Researcher: The target is a cupin domain-containing protein from Alphaproteobacteria: MFVALALAAAQTAVPADLDAVVAAPRNHVVLLENDEVRVLQVTVAPGETEAIHEHRWPSVIHIQSWQPAEDVRYAVRNGRMVELSRTALPAGAPPPAIWSPREEPHAITNKGSAPFRLFRVELKRPPR

The starting nanobody, numbered sequentially along its chain, is: QVQLQESGGGLVQAGGSLRLSCAASRSLSSINFMNWYRQPPGMQRELVATILTGDTTYYADSVKGRFTISRDRARNTVYLQMNSLKPEDTGVYYCNALIFGEGGAGYAPYWGQGTQVTVSS

A model of the two together, with the target as the first chain:
Amino acid sequence: MFVALALAAAQTAVPADLDAVVAAPRNHVVLLENDEVRVLQVTVAPGETEAIHEHRWPSVIHIQSWQPAEDVRYAVRNGRMVELSRTALPAGAPPPAIWSPREEPHAITNKGSAPFRLFRVELKRPPR
Amino acid sequence: QVQLQESGGGLVQAGGSLRLSCAASRSLSSINFMNWYRQPPGMQRELVATILTGDTTYYADSVKGRFTISRDRARNTVYLQMNSLKPEDTGVYYCNALIFGEGGAGYAPYWGQGTQVTVSS
Repeated sequence: MFVALALAAAQTAVPADLDAVVAAPRNHVVLLENDEVRVLQVTVAPGETEAIHEHRWPSVIHIQSWQPAEDVRYAVRNGRMVELSRTALPAGAPPPAIWSPREEPHAITNKGSAPFRLFRVELKRPPR
Repeated sequence: QVQLQESGGGLVQAGGSLRLSCAASRSLSSINFMNWYRQPPGMQRELVATILTGDTTYYADSVKGRFTISRDRARNTVYLQMNSLKPEDTGVYYCNALIFGEGGAGYAPYWGQGTQVTVSS
């Protein structure tokens, strides 16, 4: 007698939509949107960890309030989130404007005592 | 893209001093954070000291008052002066740079190869 193995679907599957405004809506508020750009107010409260989300468009980021933080990056493997990296972002003052390409799924934890805040201007079309 | 090369590690008796160097392949003015980490035997890598573009510094509590991070912009080199060394300071010391405006996350970390520090009792 041989055993047939049935593939059981895991109920901890990755959410269907990892877009920041869908997956982490408390931290990503849309301020403006048209066919060219989407502008987000990003806020992470002291001690808060964002839900895991991705950024599907390259962006110009404007830092409003920097806090020490931890940035954890993930990959989706076999329907599960797998931690790829964990980077400490020290106290200090990074550049006030930053170019960011598309970002893999990630979550920021604010390790500081004040809000971590930035604007993200998402560019829906590649620059010419 | 930056290459980092540590030097100055070695064997030293407790109470002694060492100075570690980290040479960078590009101007320190283009590097937002320069860090020293260490990895004690059998343990996780831990942050030891940080210096920012404006020369603001931060230290782990375990090394405050004994270690000093500094830099020489003309030589593109960051230093870690380690005084009053203890056996628990033993480990591999790594130089690390965080550069914003690069990499897949809007920043990129770069690591040196490490230099061994051994403090004997």

Modeller: The structures and binding changes discussed here are a computational model's predictions, not observations.

Researcher: The first step combines N to H at position 32 with G to F at position 106. Is the variant or the starting design predicted to bind more strongly?

Modeller: The variant, by a large margin. In CDR1, H32 rests against the target's P95, as the asparagine did. In CDR3, G106 only skimmed target residues I98 to P101, whereas F106 lies against I61, W66, I98 and I108 and makes a backbone hydrogen bond to E103. Covering that hydrophobic patch plausibly helps, though the substitutions arrive together and neither can take sole credit. This becomes the current lead.

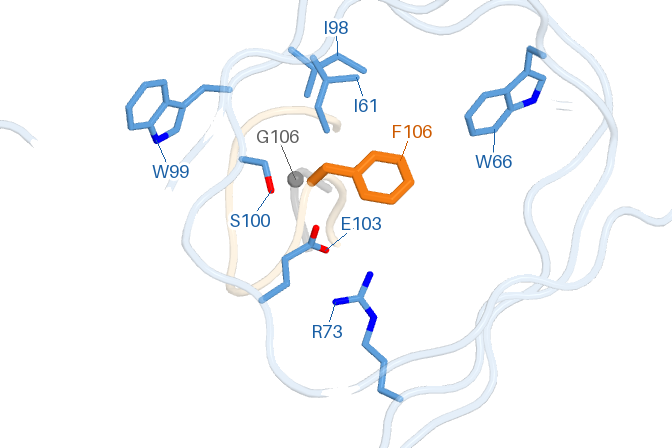
G to F at position 106 near target I61, W66 and I98, with the old side chain gray, the new one orange and target residues blue. Here and below, any dashes link polar atoms that lie close in one sampled model; the description keeps to bonds found in a majority of the models.

Researcher: I need a binder at least as good as the current lead. Does F to L at position 106 clear that bar?

Modeller: No, its predicted binding falls short. Leucine keeps the target's I61 and I98 but loses W66, I108 and the bond to E103. Elsewhere, binder Y37 gains a hydrogen bond to the backbone of target A88, while binder Y107 leaves T87. Leucine probably covers the patch less well than a broad ring.

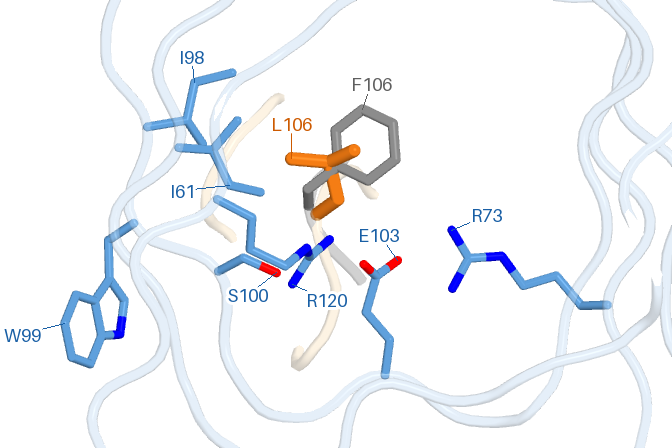
F to L at position 106, near target I61, I98 and E103.

Researcher: Would Y to F at position 58 bind less well than the current lead?

Modeller: No, it is expected to bind about as well. Either ring at this CDR2 position sits against the target's A91 and G92, so the hydroxyl seems dispensable. The lead keeps tyrosine.

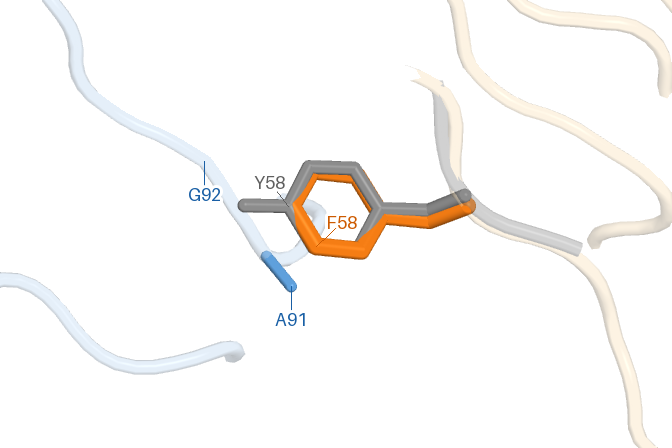
Y to F at position 58, beside target A91 and G92.

Researcher: Is F to V at position 100 a gain, a loss or neutral?

Modeller: A large predicted loss. In CDR3, F100 nestles among the target's W66, P94, P95 and I98. With valine, the model cannot place the binder reliably, so there are no new contacts to describe. I infer that this hydrophobic cluster needs the phenyl ring's reach.

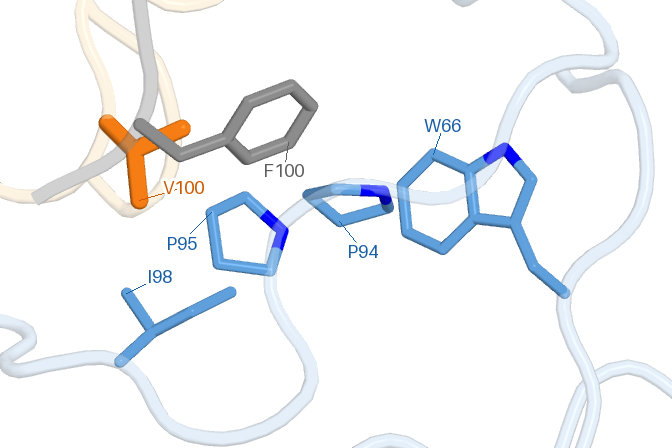
F to V at position 100, with target W66, P94, P95 and I98.

Researcher: Does T to I at position 50 improve binding?

Modeller: No, it makes predicted binding much worse. Both residues at this CDR2 position only graze the target's P90 and A91, and binder F106 loses touch with I108. The extra bulk or missing hydroxyl might disturb the binder, but the contacts don't explain so large a drop.

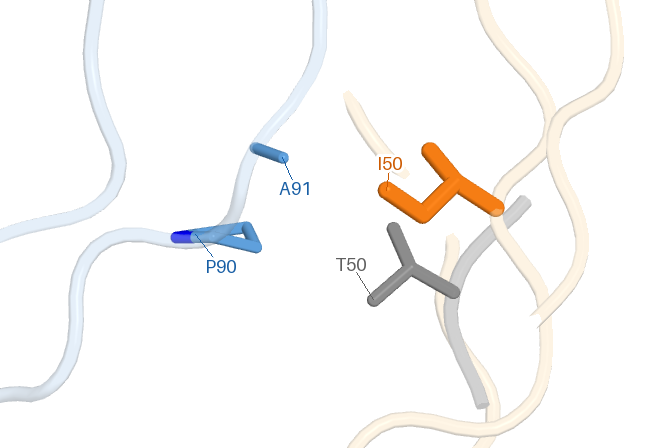
T to I at position 50, near target P90 and A91.

Researcher: Is G to V at position 101 better, worse or a tie?

Modeller: Far worse, by prediction. The binder's G101 brushes target I98 and W99, and valine brushes only W99. Binder Y37 gains the hydrogen bond to A88, but F106 loses I108. Glycine permits backbone angles that other residues resist, and CDR3 may need that here.

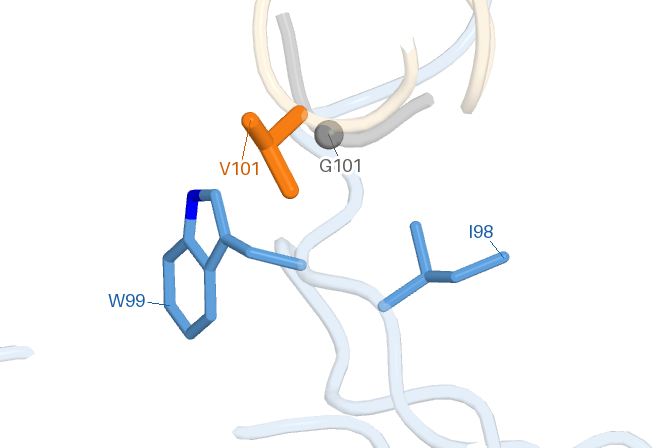
G to V at position 101, near target I98 and W99.

Researcher: Which binds more strongly, F to Y at position 106 or the current lead?

Modeller: The lead, in the model. Tyrosine retains the target's I61, W66 and I98 and adds S100, but gives up I108 and the bond to E103. The bond from binder Y37 to A88 appears again. A hydroxyl at the ring's tip may sit poorly in this mostly nonpolar site.

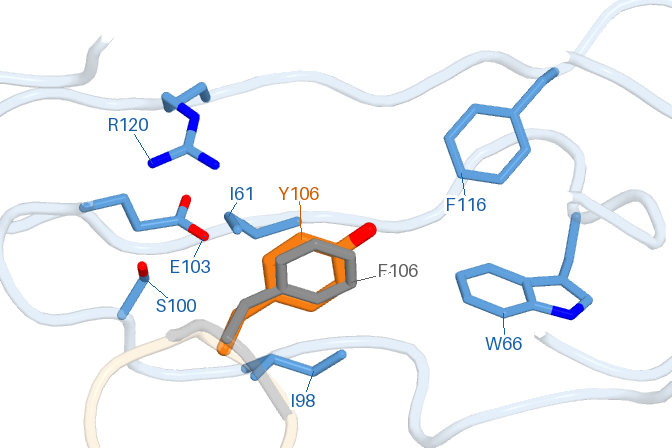
F to Y at position 106, near target I61, W66, I98 and S100.

Researcher: Does G to P at position 104 at least match the current lead?

Modeller: Yes, and it is predicted to surpass it. Like glycine, proline only skirts the target's P101, R102 and E103, and a faint contact with R73 disappears. With no new packing, the benefit may come from a less floppy CDR3, which pays a smaller penalty on binding. P104 is carried forward.

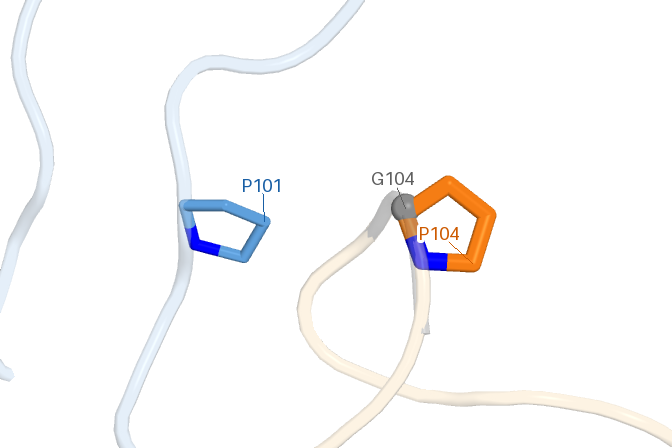
G to P at position 104, next to target P101.

Researcher: Would F to W at position 106 weaken binding?

Modeller: No, the computed binding is about the same. In the current lead, F106 meets the target's I61, W66, S100 and I108. Tryptophan trades I108 for I98 and lacks the bond to E103. Tyrosine lost the same contacts and fared worse, so those losses alone aren't decisive; the larger ring may compensate. F106 stays.

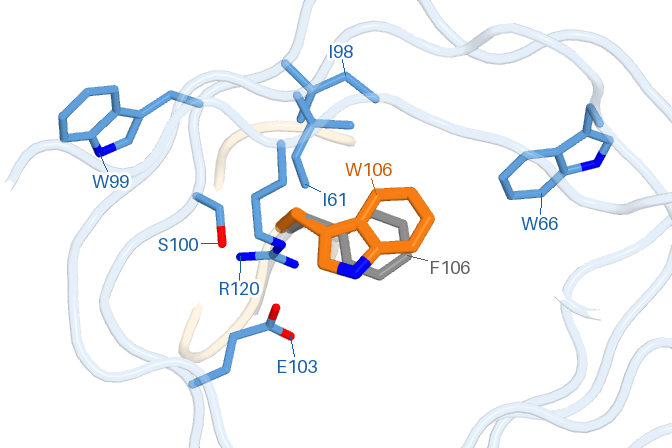
F to W at position 106, near target I61, W66, I98 and S100.

Researcher: How would you label Y to F at position 58 together with G to N at position 103: gain, loss or neutral?

Modeller: A predicted loss. F58 keeps the target's A91 and G92, while N103 in CDR3 presses on target P101, which glycine hardly reached. Since F58 alone was neutral in an earlier lead, suspicion falls on the asparagine, perhaps because the loop prefers glycine's freedom there.

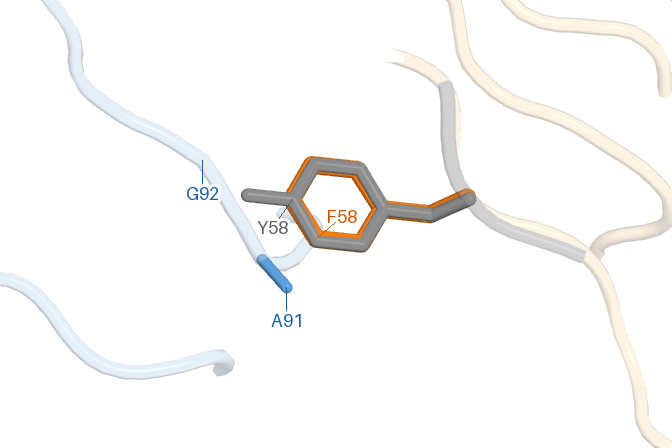
Y to F at position 58, one of this step's substitutions, beside target A91 and G92.

Researcher: Does G to H at position 101 improve binding?

Modeller: No, the model has it binding worse. Histidine makes firmer contact than glycine, leaning on the target's P95 and I98 and hydrogen bonding to the backbone of W99. Yet binder F106 loses I108, as it did with valine. A side chain here may shift CDR3 enough to outweigh its own contacts.

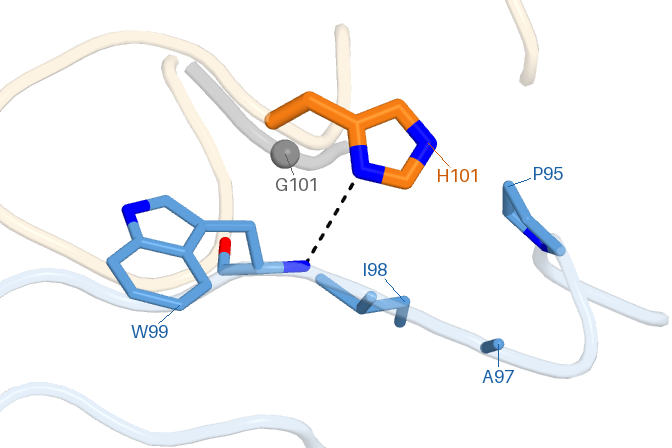
G to H at position 101, near target P95, I98 and W99.

Researcher: Better, worse or a tie for L to P at position 52?

Modeller: Better, as modelled. Proline sits against the target's G92, as leucine did. Binder T50 now settles onto target P90, while binder P109 leaves T87. Proline may hold CDR2 in a shape that suits this target loop. The variant becomes the current lead.

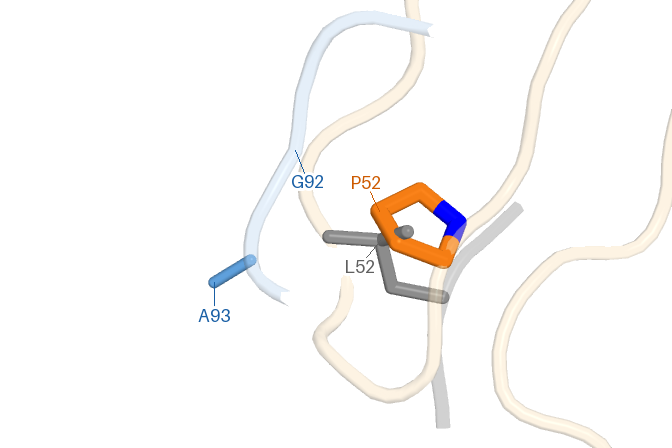
L to P at position 52, beside target G92 and A93.

Researcher: Rank Y to W at position 58 plus F to I at position 106 against the current lead.

Modeller: The lead is predicted to bind more strongly. W58 keeps the target's A91 but loses G92. I106 touches I98, S100 and E103, abandoning I61, W66, I108 and the backbone hydrogen bond. Binder F33 gains W66, but binder L47 loses P90 and A105 loses E103. The result echoes leucine at 106, though either substitution could be responsible.

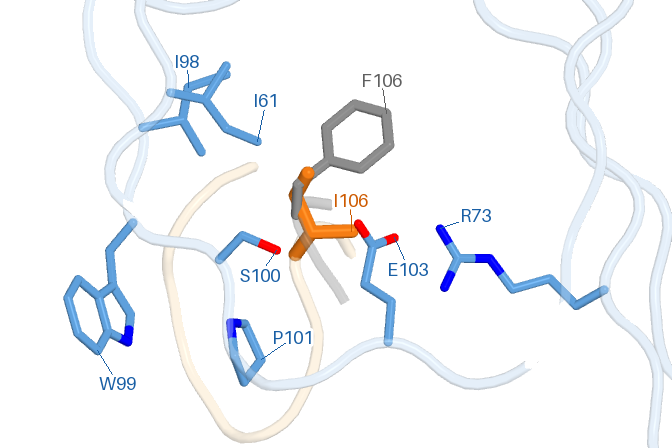
F to I at position 106, one of this step's substitutions, near target I61, I98, S100 and E103.

Researcher: Is Y to L at position 58 at least as good as the current lead?

Modeller: No, it is expected to fall short. Leucine reaches the target's A91 but not G92, and a new hydrogen bond from binder Y107 to target T87 doesn't make up the difference. A six-membered ring probably spans this flat stretch of loop better.

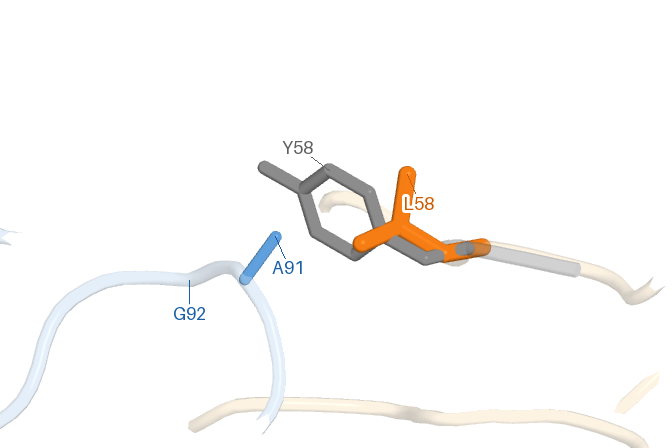
Y to L at position 58, beside target A91 and G92.

Researcher: Would P to I at position 104 bind less well?

Modeller: No, about as well in the prediction. Proline lightly touches the target's P101 and R102; isoleucine adds equally faint contacts with R73 and E103, while binder A105 loses E103. Branched isoleucine also restricts the backbone, so proline's ring may be just one way to steady the loop. The lead keeps P104.

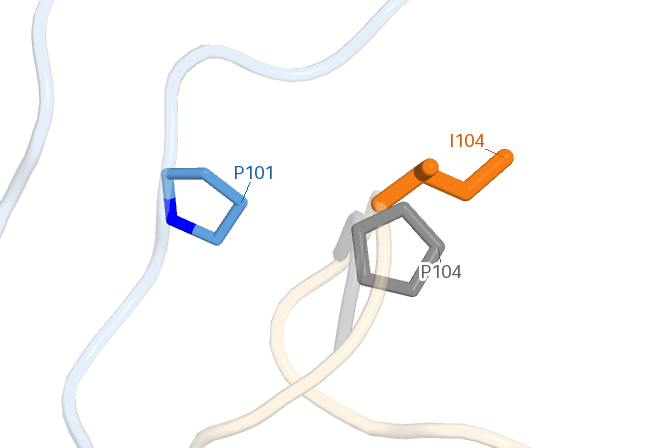
P to I at position 104, next to target P101.

Researcher: Gain, loss or neutral for F to H at position 100?

Modeller: A large computed loss. Histidine keeps the target's I98 but lets go of W66, P94 and P95. Other contacts shuffle: binder F33 gains W66 and loses A93, T53 gains P95, L98 gains L89, L47 loses P90 and A105 loses E103. Together with valine, this smaller, polar ring suggests the site needs both size and hydrophobicity.

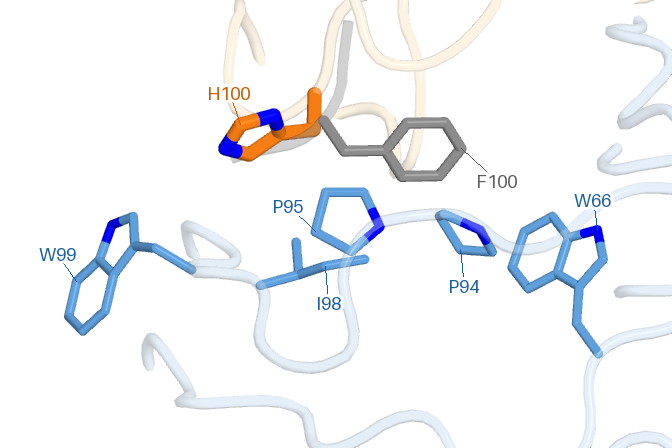
F to H at position 100, with target W66, P94, P95 and I98.

Researcher: Does F to W at position 33 improve binding?

Modeller: No, predicted binding is far worse. In CDR1, F33 lies along the target's P90, G92, A93 and P94. Tryptophan loses A93 but adds W66 and A91, while binder F106 gains I98 and binder P109 gains T87. Those contacts don't account for the drop, though the larger ring may strain a close fit.

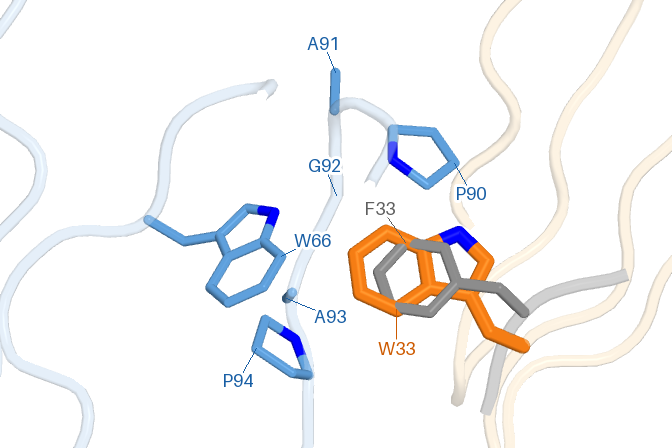
F to W at position 33, near target W66 and the loop from P90 to P94.

Researcher: Which design comes out best overall?

Modeller: The one carrying H32, P52, P104 and F106. It has a confidently modelled interface and is predicted to bind far better than the start. Its sequence is: QVQLQESGGGLVQAGGSLRLSCAASRSLSSIHFMNWYRQPPGMQRELVATIPTGDTTYYADSVKGRFTISRDRARNTVYLQMNSLKPEDTGVYYCNALIFGEGPAFYAPYWGQGTQVTVSS

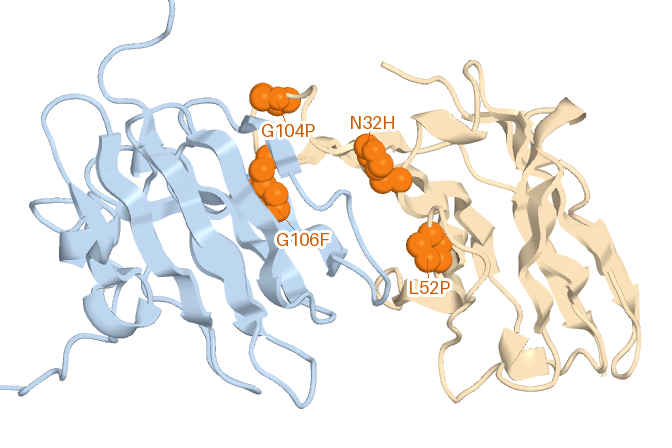
The final complex, with the target pale blue, the binder pale orange and side chains that differ from the start as orange spheres.

Researcher: What does this target want from a binder?

Modeller: The predictions favor well-fitted aromatic rings on its hydrophobic surface. The binder needs phenylalanine at 100 against target W66, P94, P95 and I98, and phenylalanine or tryptophan at 106 against I61 and W66. Along the target loop from P90 to P95, they favor phenylalanine at 33 and tyrosine or phenylalanine at 58, supported by H32, L47, T50 and L98. Binder Y107, never varied, hydrogen bonds to target D71 and rests on T87 and L89.

They also favor proline at binder position 52 and proline or isoleucine at 104, with glycine kept at 101 and probably 103. They argue against valine or histidine at 100, leucine or tyrosine at 106, leucine at 58, isoleucine at 50 and tryptophan at 33. Extra contacts alone are a poor guide, since several variants add them and are still predicted to bind less well.